The target is bS16, a protein of the small ribosomal subunit in bacteria. The site spans strands, loops and a helical stretch, combining a hydrophobic, tyrosine-bearing patch with several basic side chains.

Target sequence: MAVTLRLARHGQKKRPFYRIVAADKSCRRDGRFLEIVGTYNPMVDPADVTLKEDRVKHWIDRGATTSELVRSLIRKKIPGYLESIEEKRRSKIQLLRKKRKERAASR

Starting nanobody: EVQLVESGGGLVQAGGSLRLSCVASGIITNPNMLAWYRQPPGNERDWVATILARDTFYADSVKGRFTVSRDNAKNTLYLQMNSLEPEDTATYYCWDEDRDIWGQGTLVTVSS

In silico complex, binder last:
């Protein structure tokens, strides 16, 4: 199951309110989601953003992707976190490439 | 039937400016979350900018050069593109994220 963190519209036509949800990437905009991990209220100035930090980290640590807007919100509200995940992934790729070179050289 | 129609694309020299428009039509008025994406030739669509109510968000590659805005009375989303570079060459699409509706695209070509 491919999970993404995205905004899901909630609230009235004239007073939009958004949930930040973990959802199956294959699902359409039918309101189905796995978990609410935050809220976004654009009707106040500045916009009111909440994130359940432990739940956001839970999903991303397990391979969830984010919409670009949610990525921006996470970078703002949990500074350094996404950058650290990207660094860990980069280091793992380099390690796997080193192991492939070592196996190829031992033949 | 709801339709997004982009316009304002064309050929421009590097360093130049261009303003794209995206008009929403049909029974839908005042979309809340609108985005610009671009698809360079032979590549995937990349996010450019999003406007949600009065908040704006930009990809790092365009921040400081591009400005997204909208005119709710005209149901129109704008993308002001300044200091254009050949790497900005792409088909630009607007997207109503709330409704998952895409426009047809408008081509921007930046020549050196």
């Amino acid at each position: 199951m491919a999970v993404t963190l995205r905004l899901a519209r909630h609230g009235q036509k004239k007073r939009p309110f958004y949930r930040i949800v973990a959802a199956d990437k294959s699902c359409r905009r039918d309101g189905r989601f796995l978990e609410i991990v935050g809220t976004y209220n654009p009707m106040v100035d500045p916009a009111d953003v909440t994130l359940k930090e432990d739940r956001v980290k839970h999903w991303i640590d397990r391979g969830a992707t984010t919409s670009e807007l949610v990525r921006s919100l996470i970078r703002k509200k949990i500074p350094g976190y996404l950058e650290s995940i990207e660094e860990k992934r980069r280091s793992k790729i380099q390690l796997l490439r080193k192991k492939r070179k070592e196996r190829a050289a031992s033949r | 039937e709801v339709q997004l129609v982009e316009s304002g694309g064309g050929l421009v020299q590097a360093g130049g400016s261009l303003r794209l428009s995206c008009v929403a039509s049909g029974i839908i008025t005042n979309p809340n979350m609108l985005a610009w994406y671009r698809q360079p030739p032979g590549n995937e669509r990349d996010w450019v900018a999003t406007i949600l109510a009065r908040d704006t968000f930009y990809a790092d590659s365009v921040k400081g050069r591009f400005t997204v805005s909208r005119d709710n009375a005209k149901n129109t989303l704008y993308l002001q593109m300044n200091s254009l570079e050949p790497e900005d060459t792409a088909t630009y699409y607007c997207w109503d994220e709330d409704r998952d509706i895409w426009g047809q695209g408008t081509l921007v070509t930046v020549s050196s």

All structures and changes in binding described here are computed, not measured. Numbering runs sequentially along each chain and follows no antibody scheme.

The starting binder rests CDR2 against target Y18, Y40, P42, D45 and L69. CDR1 meets target L7 and Y18, CDR3 reaches R9, Y18 and R29, and the framework touches E68 and R75. Each variant is compared with the reference, the best design so far.

## Variant 1

Replacing N to D at position 32 in CDR1 and A to I at position 53 in CDR2 is predicted to improve binding. Where N32 only grazed target R9 and Y18, D32 forms a salt bridge with R9 and rests against P16. The larger I53 keeps alanine's contact with target P42 and adds P16. Charge pairing and hydrophobic coverage may both contribute, and this variant becomes the reference.

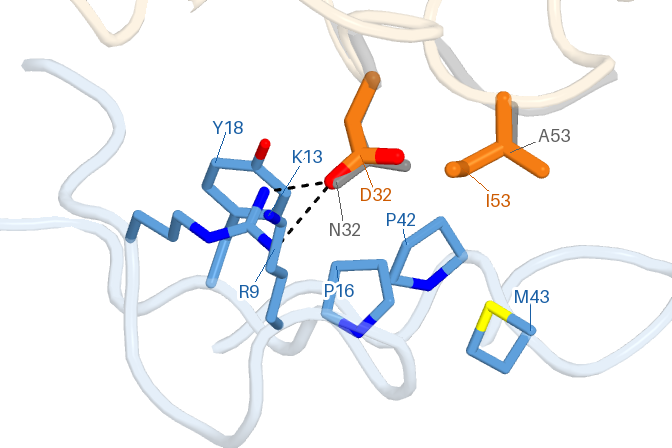
N to D at position 32 and A to I at position 53, with old side chains gray, new ones orange, and target residues including R9, P16 and P42 blue. These views use one predicted model apiece and draw its polar contacts as dashes; a bond that most other predictions lack is treated as absent in the text.

## Variant 2

With E to A at position 97 and D to Y at position 100, both in CDR3, computed binding goes down sharply. E97 held target R29 through a salt bridge and a backbone hydrogen bond, while D100 brushed it. The variant cannot be placed reliably, but removing acids beside an arginine is a plausible cost.

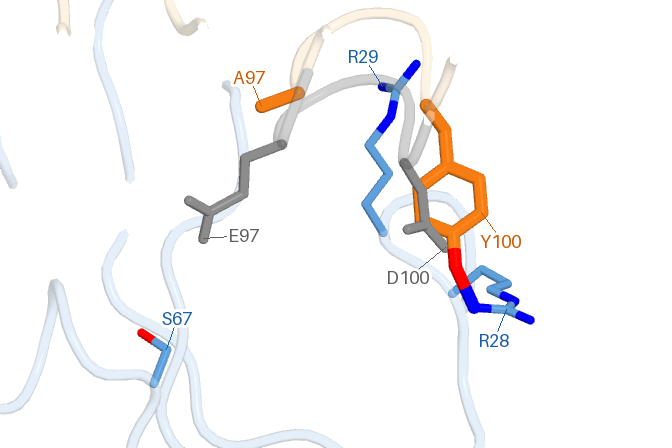
E to A at position 97 and D to Y at position 100, near target R28 and R29.

## Variant 3

In CDR2, T to F at position 50 and R to Y at position 54 give a much poorer predicted binder. T50 lay against target L69, and R54 skimmed the P42–V44 loop. The rings may fit badly, though no dependable model shows how.

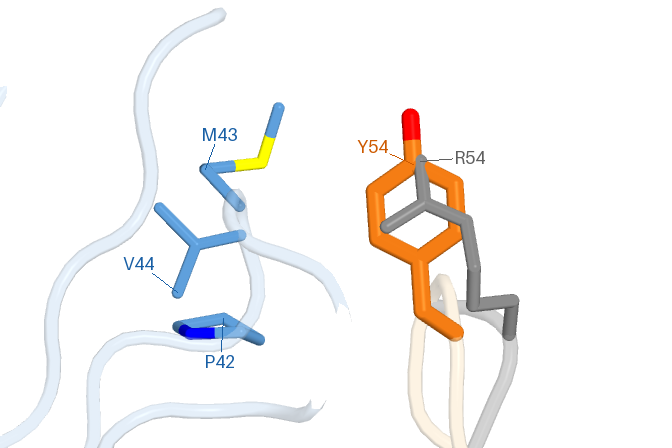
R to Y at position 54, overlaid on the reference pose beside target P42, M43 and V44.

## Variant 4

Changing D to N at both positions 32 and 55 is predicted to be very harmful. N32 still touches target P16 but loses the salt bridge to R9, whereas N55 preserves the hydrogen bond to target Y40. This suggests that the charge at 32 matters, although binder F57 also loses contact with Y40 and neither replacement is tested alone.

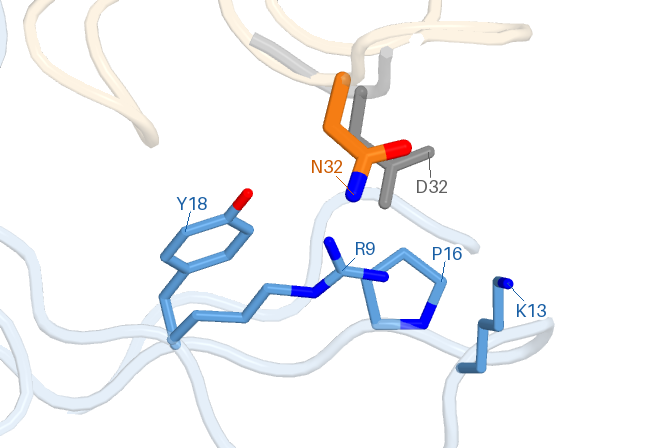
D to N at position 32, near target R9 and P16.

## Variant 5

Computed binding falls steeply with T to M at position 50 and D to Y at position 55. The small originals touched target L69 and hydrogen-bonded to Y40, respectively. Larger side chains may crowd that surface, but their placement is uncertain.

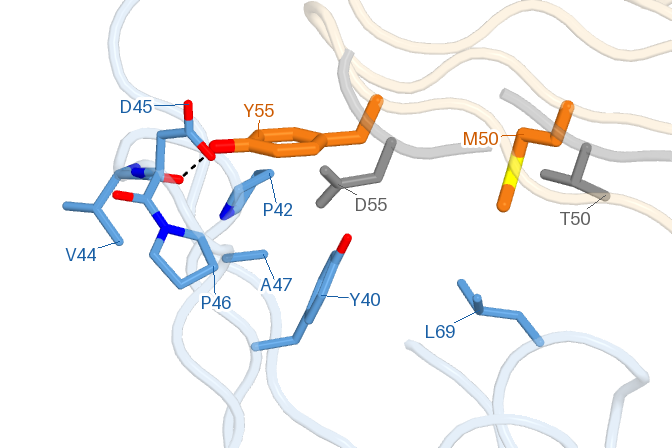
T to M at position 50 and D to Y at position 55, near target Y40 and L69.

## Variant 6

In CDR1, D to M at position 32 and M to F at position 33 are predicted to impair binding severely. Methionine cannot reproduce D32's salt bridge with target R9, and a rigid ring may not fit where M33 met target L7 and Y18. No trustworthy structure emerges to check either idea.

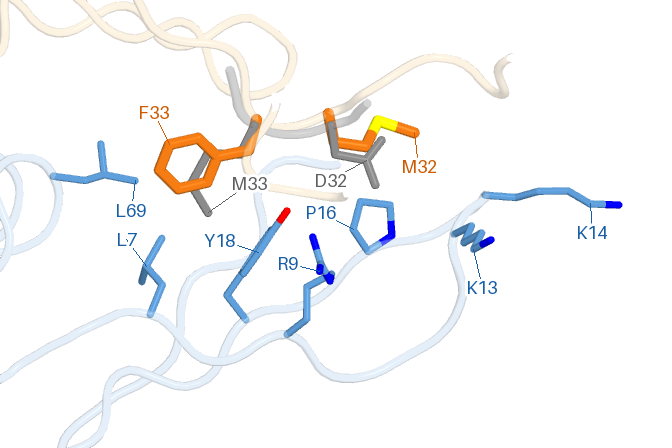
D to M at position 32 and M to F at position 33, near target L7, R9 and Y18.

## Variant 7

The variant with D to I at position 55 and F to W at position 57 is a far poorer predicted binder. Its arrangement is unresolved. Isoleucine's side chain cannot hydrogen-bond to target Y40, and tryptophan may be too large for F57's place against target Y40, L69 and L73.

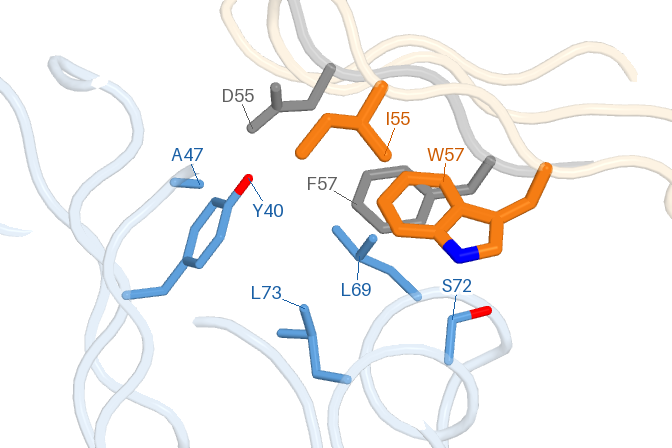
D to I at position 55 and F to W at position 57, near target Y40, L69 and L73.

## Variant 8

Pairing F to A at position 57 with W to F at position 95 in CDR3 sends computed binding far down. Alanine removes the ring that covered target Y40, L69 and L73. W95 scarcely reached target R29 but might support the binder's fold. Without a reliable complex, both explanations remain tentative.

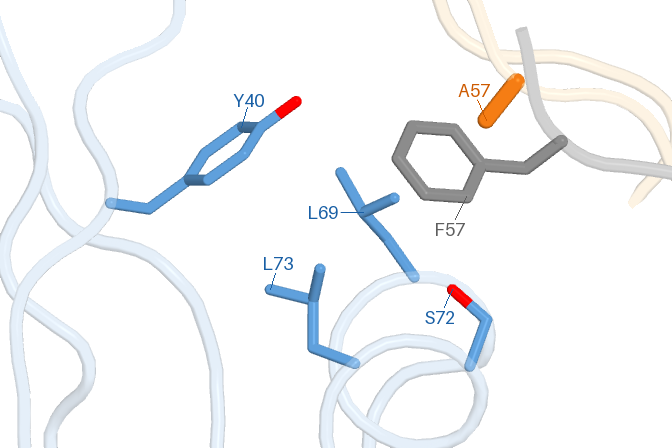
F to A at position 57, near target Y40, L69 and L73.

## Variant 9

Together, T to Q at position 50 and D to I at position 55 are predicted to be highly harmful. The new contacts are unknown, but the chemistry looks mismatched: a longer polar group beside target L69, and a hydrocarbon where target Y40 had a hydrogen-bond partner.

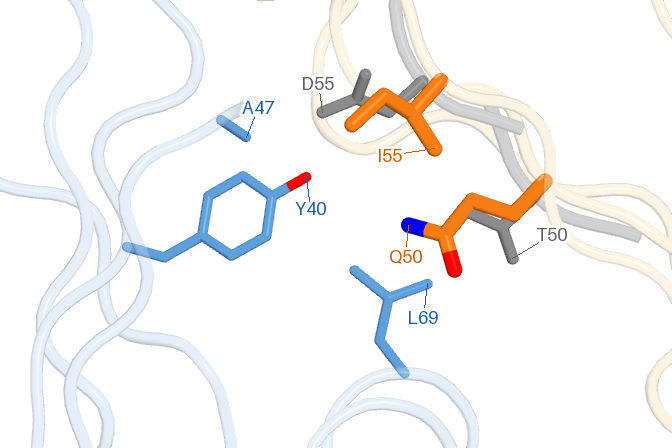
T to Q at position 50 and D to I at position 55, overlaid on the reference pose near target Y40 and L69.

## Variant 10

With P to S at position 31 and M to L at position 33, computed binding goes up. S31 lightly touches target R9 where proline made no steady contact, and L33 keeps methionine's contacts with target L7 and Y18. Binder N30 gains a hydrogen bond to R9 and L52 settles against target P42, while T50 eases away from target L69. Removing proline may let CDR1 adjust around R9, though leucine could also contribute. Both replacements enter the reference.

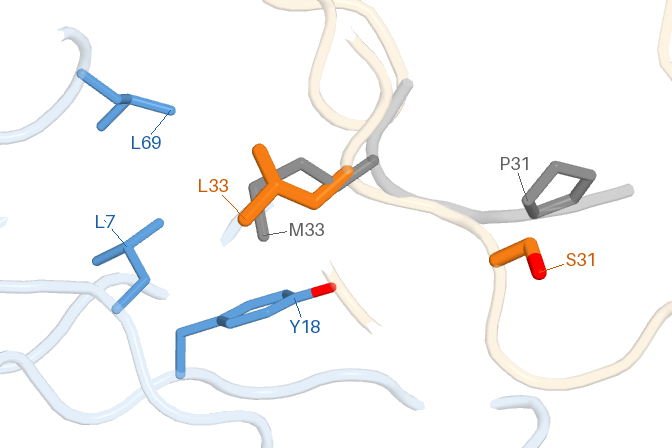
P to S at position 31 and M to L at position 33, with target L7, Y18 and L69.

## Variant 11

Replacing N to D at position 30 and S to A at position 31 yields a poorer predicted binder. N30 hydrogen-bonded to target R9 and lay against K13, but D30 holds neither despite its complementary charge. A31 gains a backbone hydrogen bond to R9 and contacts with target K14 and P16, apparently too little to compensate.

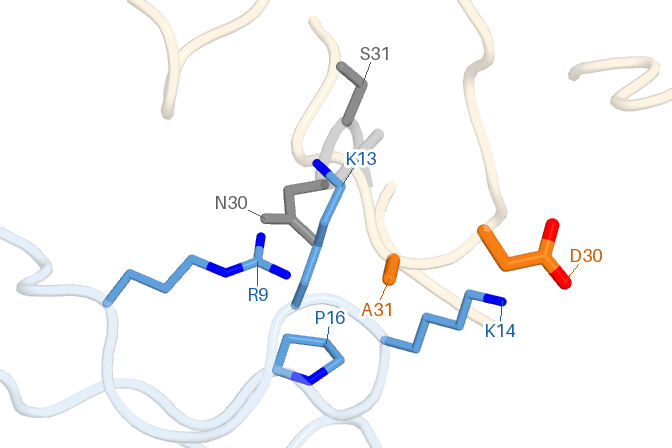
N to D at position 30 and S to A at position 31, with the old binder overlaid on the new pose near target R9 and K13.

## Variant 12

Combining T to Y at position 50 with R to K at position 54 is predicted to impair binding. Y50 meets target E68 and L69, which threonine hardly engaged. K54 retains arginine's contact with target D45 and hydrogen bond to the V44 backbone, adding one to the P42 backbone. Binder L52 loses target L69, but otherwise the contacts do not explain the decline.

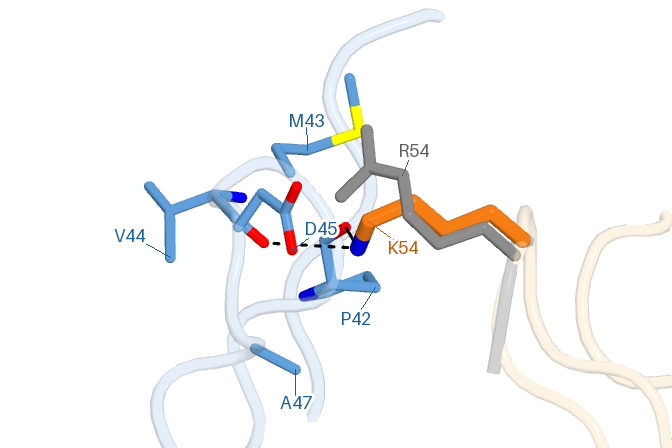
R to K at position 54, near target P42, V44 and D45.

## Variant 13

Computed binding drops greatly after L to M at position 33 and R to Y at position 54. No convincing pose results. Methionine served against target L7 and Y18 in earlier references, so suspicion falls more on tyrosine disturbing R54's hold on target V44 and D45.

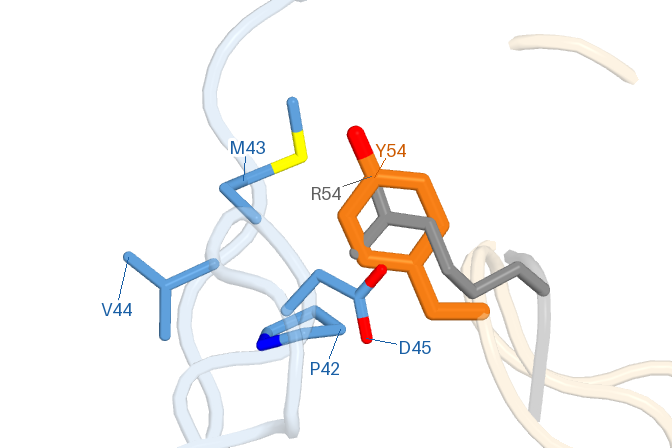
R to Y at position 54, overlaid on the reference pose near target V44 and D45.

## Variant 14

Changing L to H at position 52 and D to E at position 98 is predicted to be strongly harmful. The geometry is uncertain, but polar histidine may suit target Y18, Y40, P42 and L69 less well than leucine. In CDR3, glutamate's extra length could upset D98's salt bridge to target R9 and hydrogen bond to Y18.

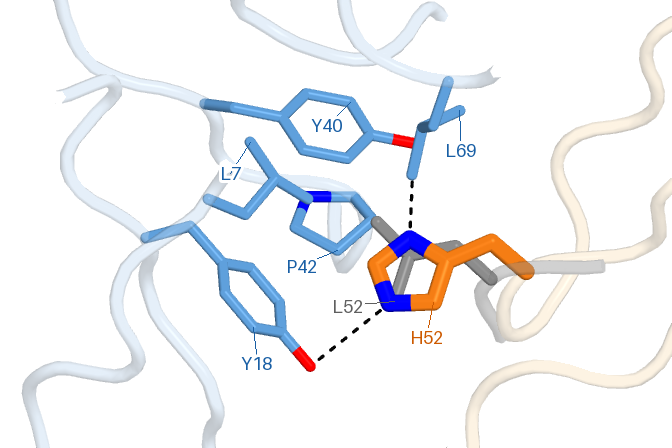
L to H at position 52, near target Y18, Y40, P42 and L69.

## Variant 15

With R to S at position 54 and D to L at position 55, the design is a much poorer predicted binder. Serine may be too short to follow target V44 and D45, and leucine lacks a polar group for target Y40. The modelling leaves their positions unsettled.

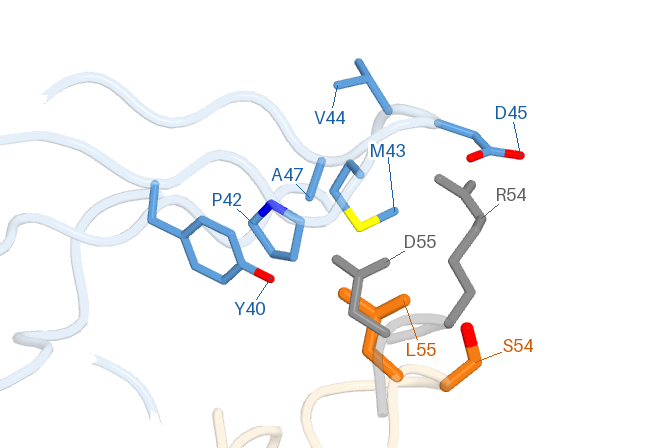
R to S at position 54 and D to L at position 55, near target Y40, V44 and D45.

## Variant 16

Replacing D to W at position 55 and W to F at position 95 lowers computed binding greatly. W55 trades the hydrogen bond with target Y40 for one to the P42 backbone and spreads over P42, D45, P46 and A47. F95 makes no steady contact. Binder N30 loses its hydrogen bond to target R9, and L52 and F57 lose target L69 and S72, respectively, so the local gains seem to cost contacts elsewhere.

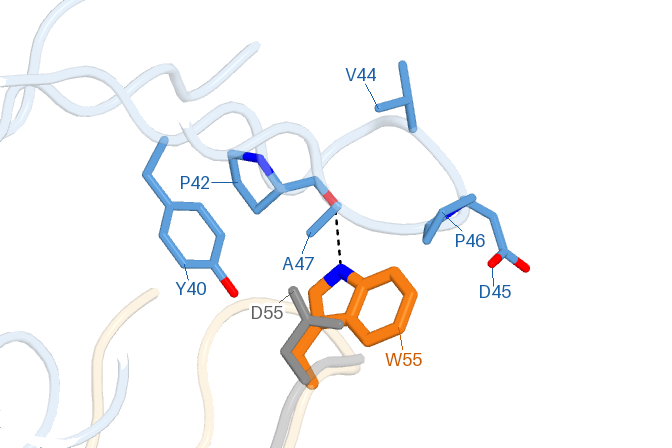
D to W at position 55, near target Y40, P42 and D45.

## Variant 17

The pair L to I at position 33 and R to Y at position 54 is predicted to impair binding heavily. Isoleucine branches nearer the backbone and may fit target L7 and Y18 differently. However, every variant carrying Y54 lacks a credible pose, which casts doubt on tyrosine beside target V44.

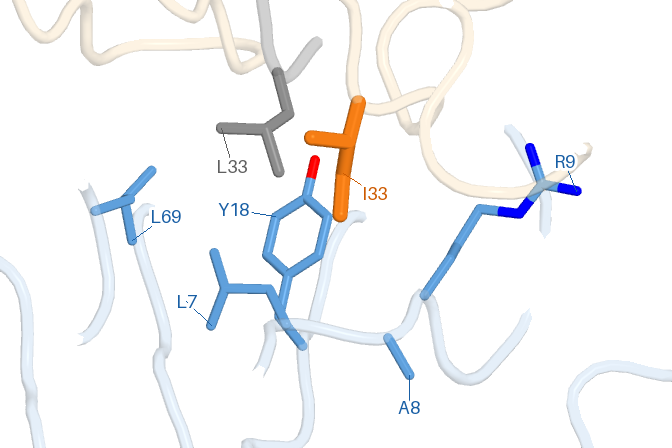
L to I at position 33, near target L7 and Y18.

## Variant 18

Computed binding goes far down with T to V at position 50 and R to A at position 54. Valine is close in size to T50, which only grazed target L69. Losing arginine's reach to target V44 and D45 seems the likelier cause, though the new interface cannot be defined.

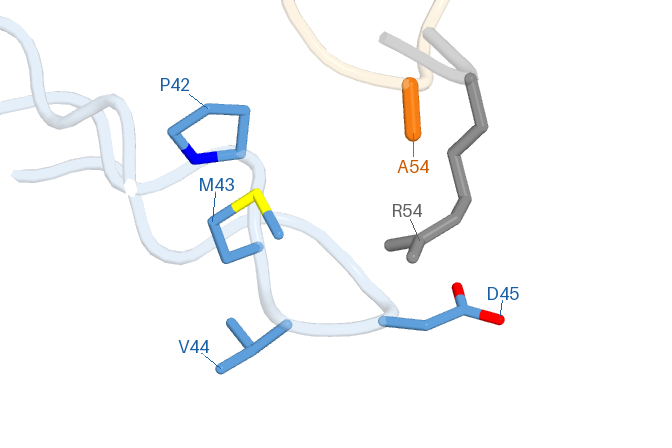
R to A at position 54, overlaid on the reference pose near target V44 and D45.

## Variant 19

Introducing L to H at position 52 and R to K at position 54 makes a far poorer predicted binder. Lysine preserved the loop contacts in variant 12, whereas neither H52 variant can be positioned with confidence. This points to histidine being ill suited to the hydrophobic patch around target Y18 and Y40.

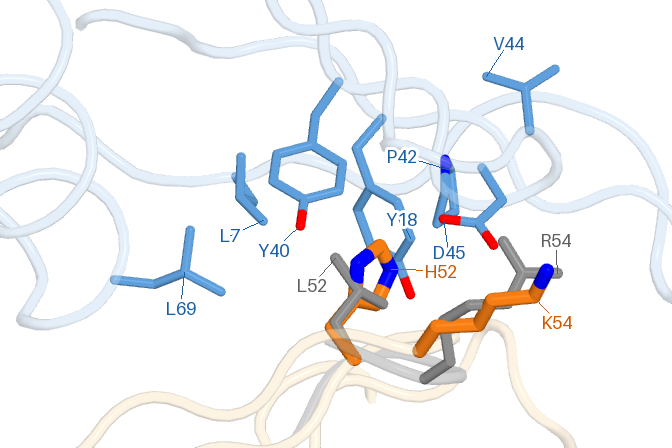
L to H at position 52 and R to K at position 54, overlaid on the reference pose near target Y18, Y40 and V44.

## The resulting design

The best design is variant 10, which differs from the start by S31, D32, L33 and I53. It is a far better predicted binder than the starting nanobody, with a moderately confident modelled interface.

Final sequence: EVQLVESGGGLVQAGGSLRLSCVASGIITNSDLLAWYRQPPGNERDWVATILIRDTFYADSVKGRFTVSRDNAKNTLYLQMNSLEPEDTATYYCWDEDRDIWGQGTLVTVSS

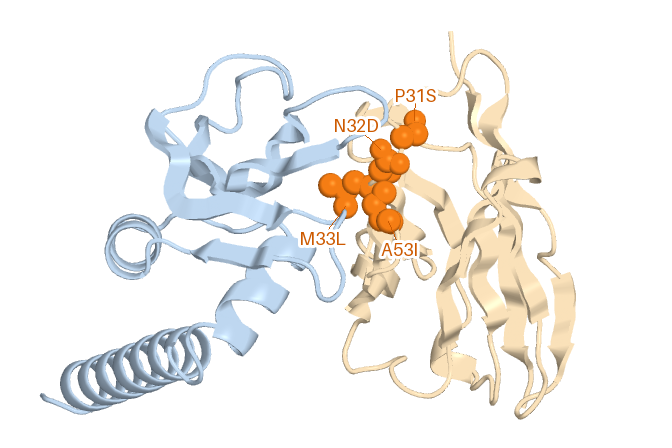
The whole final complex, with the target pale blue, the binder pale orange and side chains that differ from the start as orange spheres.

Because replacements come in pairs, individual preferences are inferences. The predictions favor surrounding target R9 with binder aspartates at 32 and 98 and a neutral asparagine at 30, alongside serine at 31. For the target's hydrophobic patch they favor aliphatic binder residues L33, L52 and I53, with F57 against target Y40 and L69.

At the edges, they favor arginine at binder position 54 for the target's V44 backbone, aspartate at 55 for target Y40, and CDR3 acids near target R29. Framework W47 and D60 meet target E68 and R75 but are never varied.

The predictions argue against removing those acids, putting histidine at 52, shortening R54 or making it aromatic, placing hydrophobic or aromatic groups at 55, enlarging T50, or resizing F57. They favor added contacts only when the hold on target R9 and the hydrophobic patch is preserved.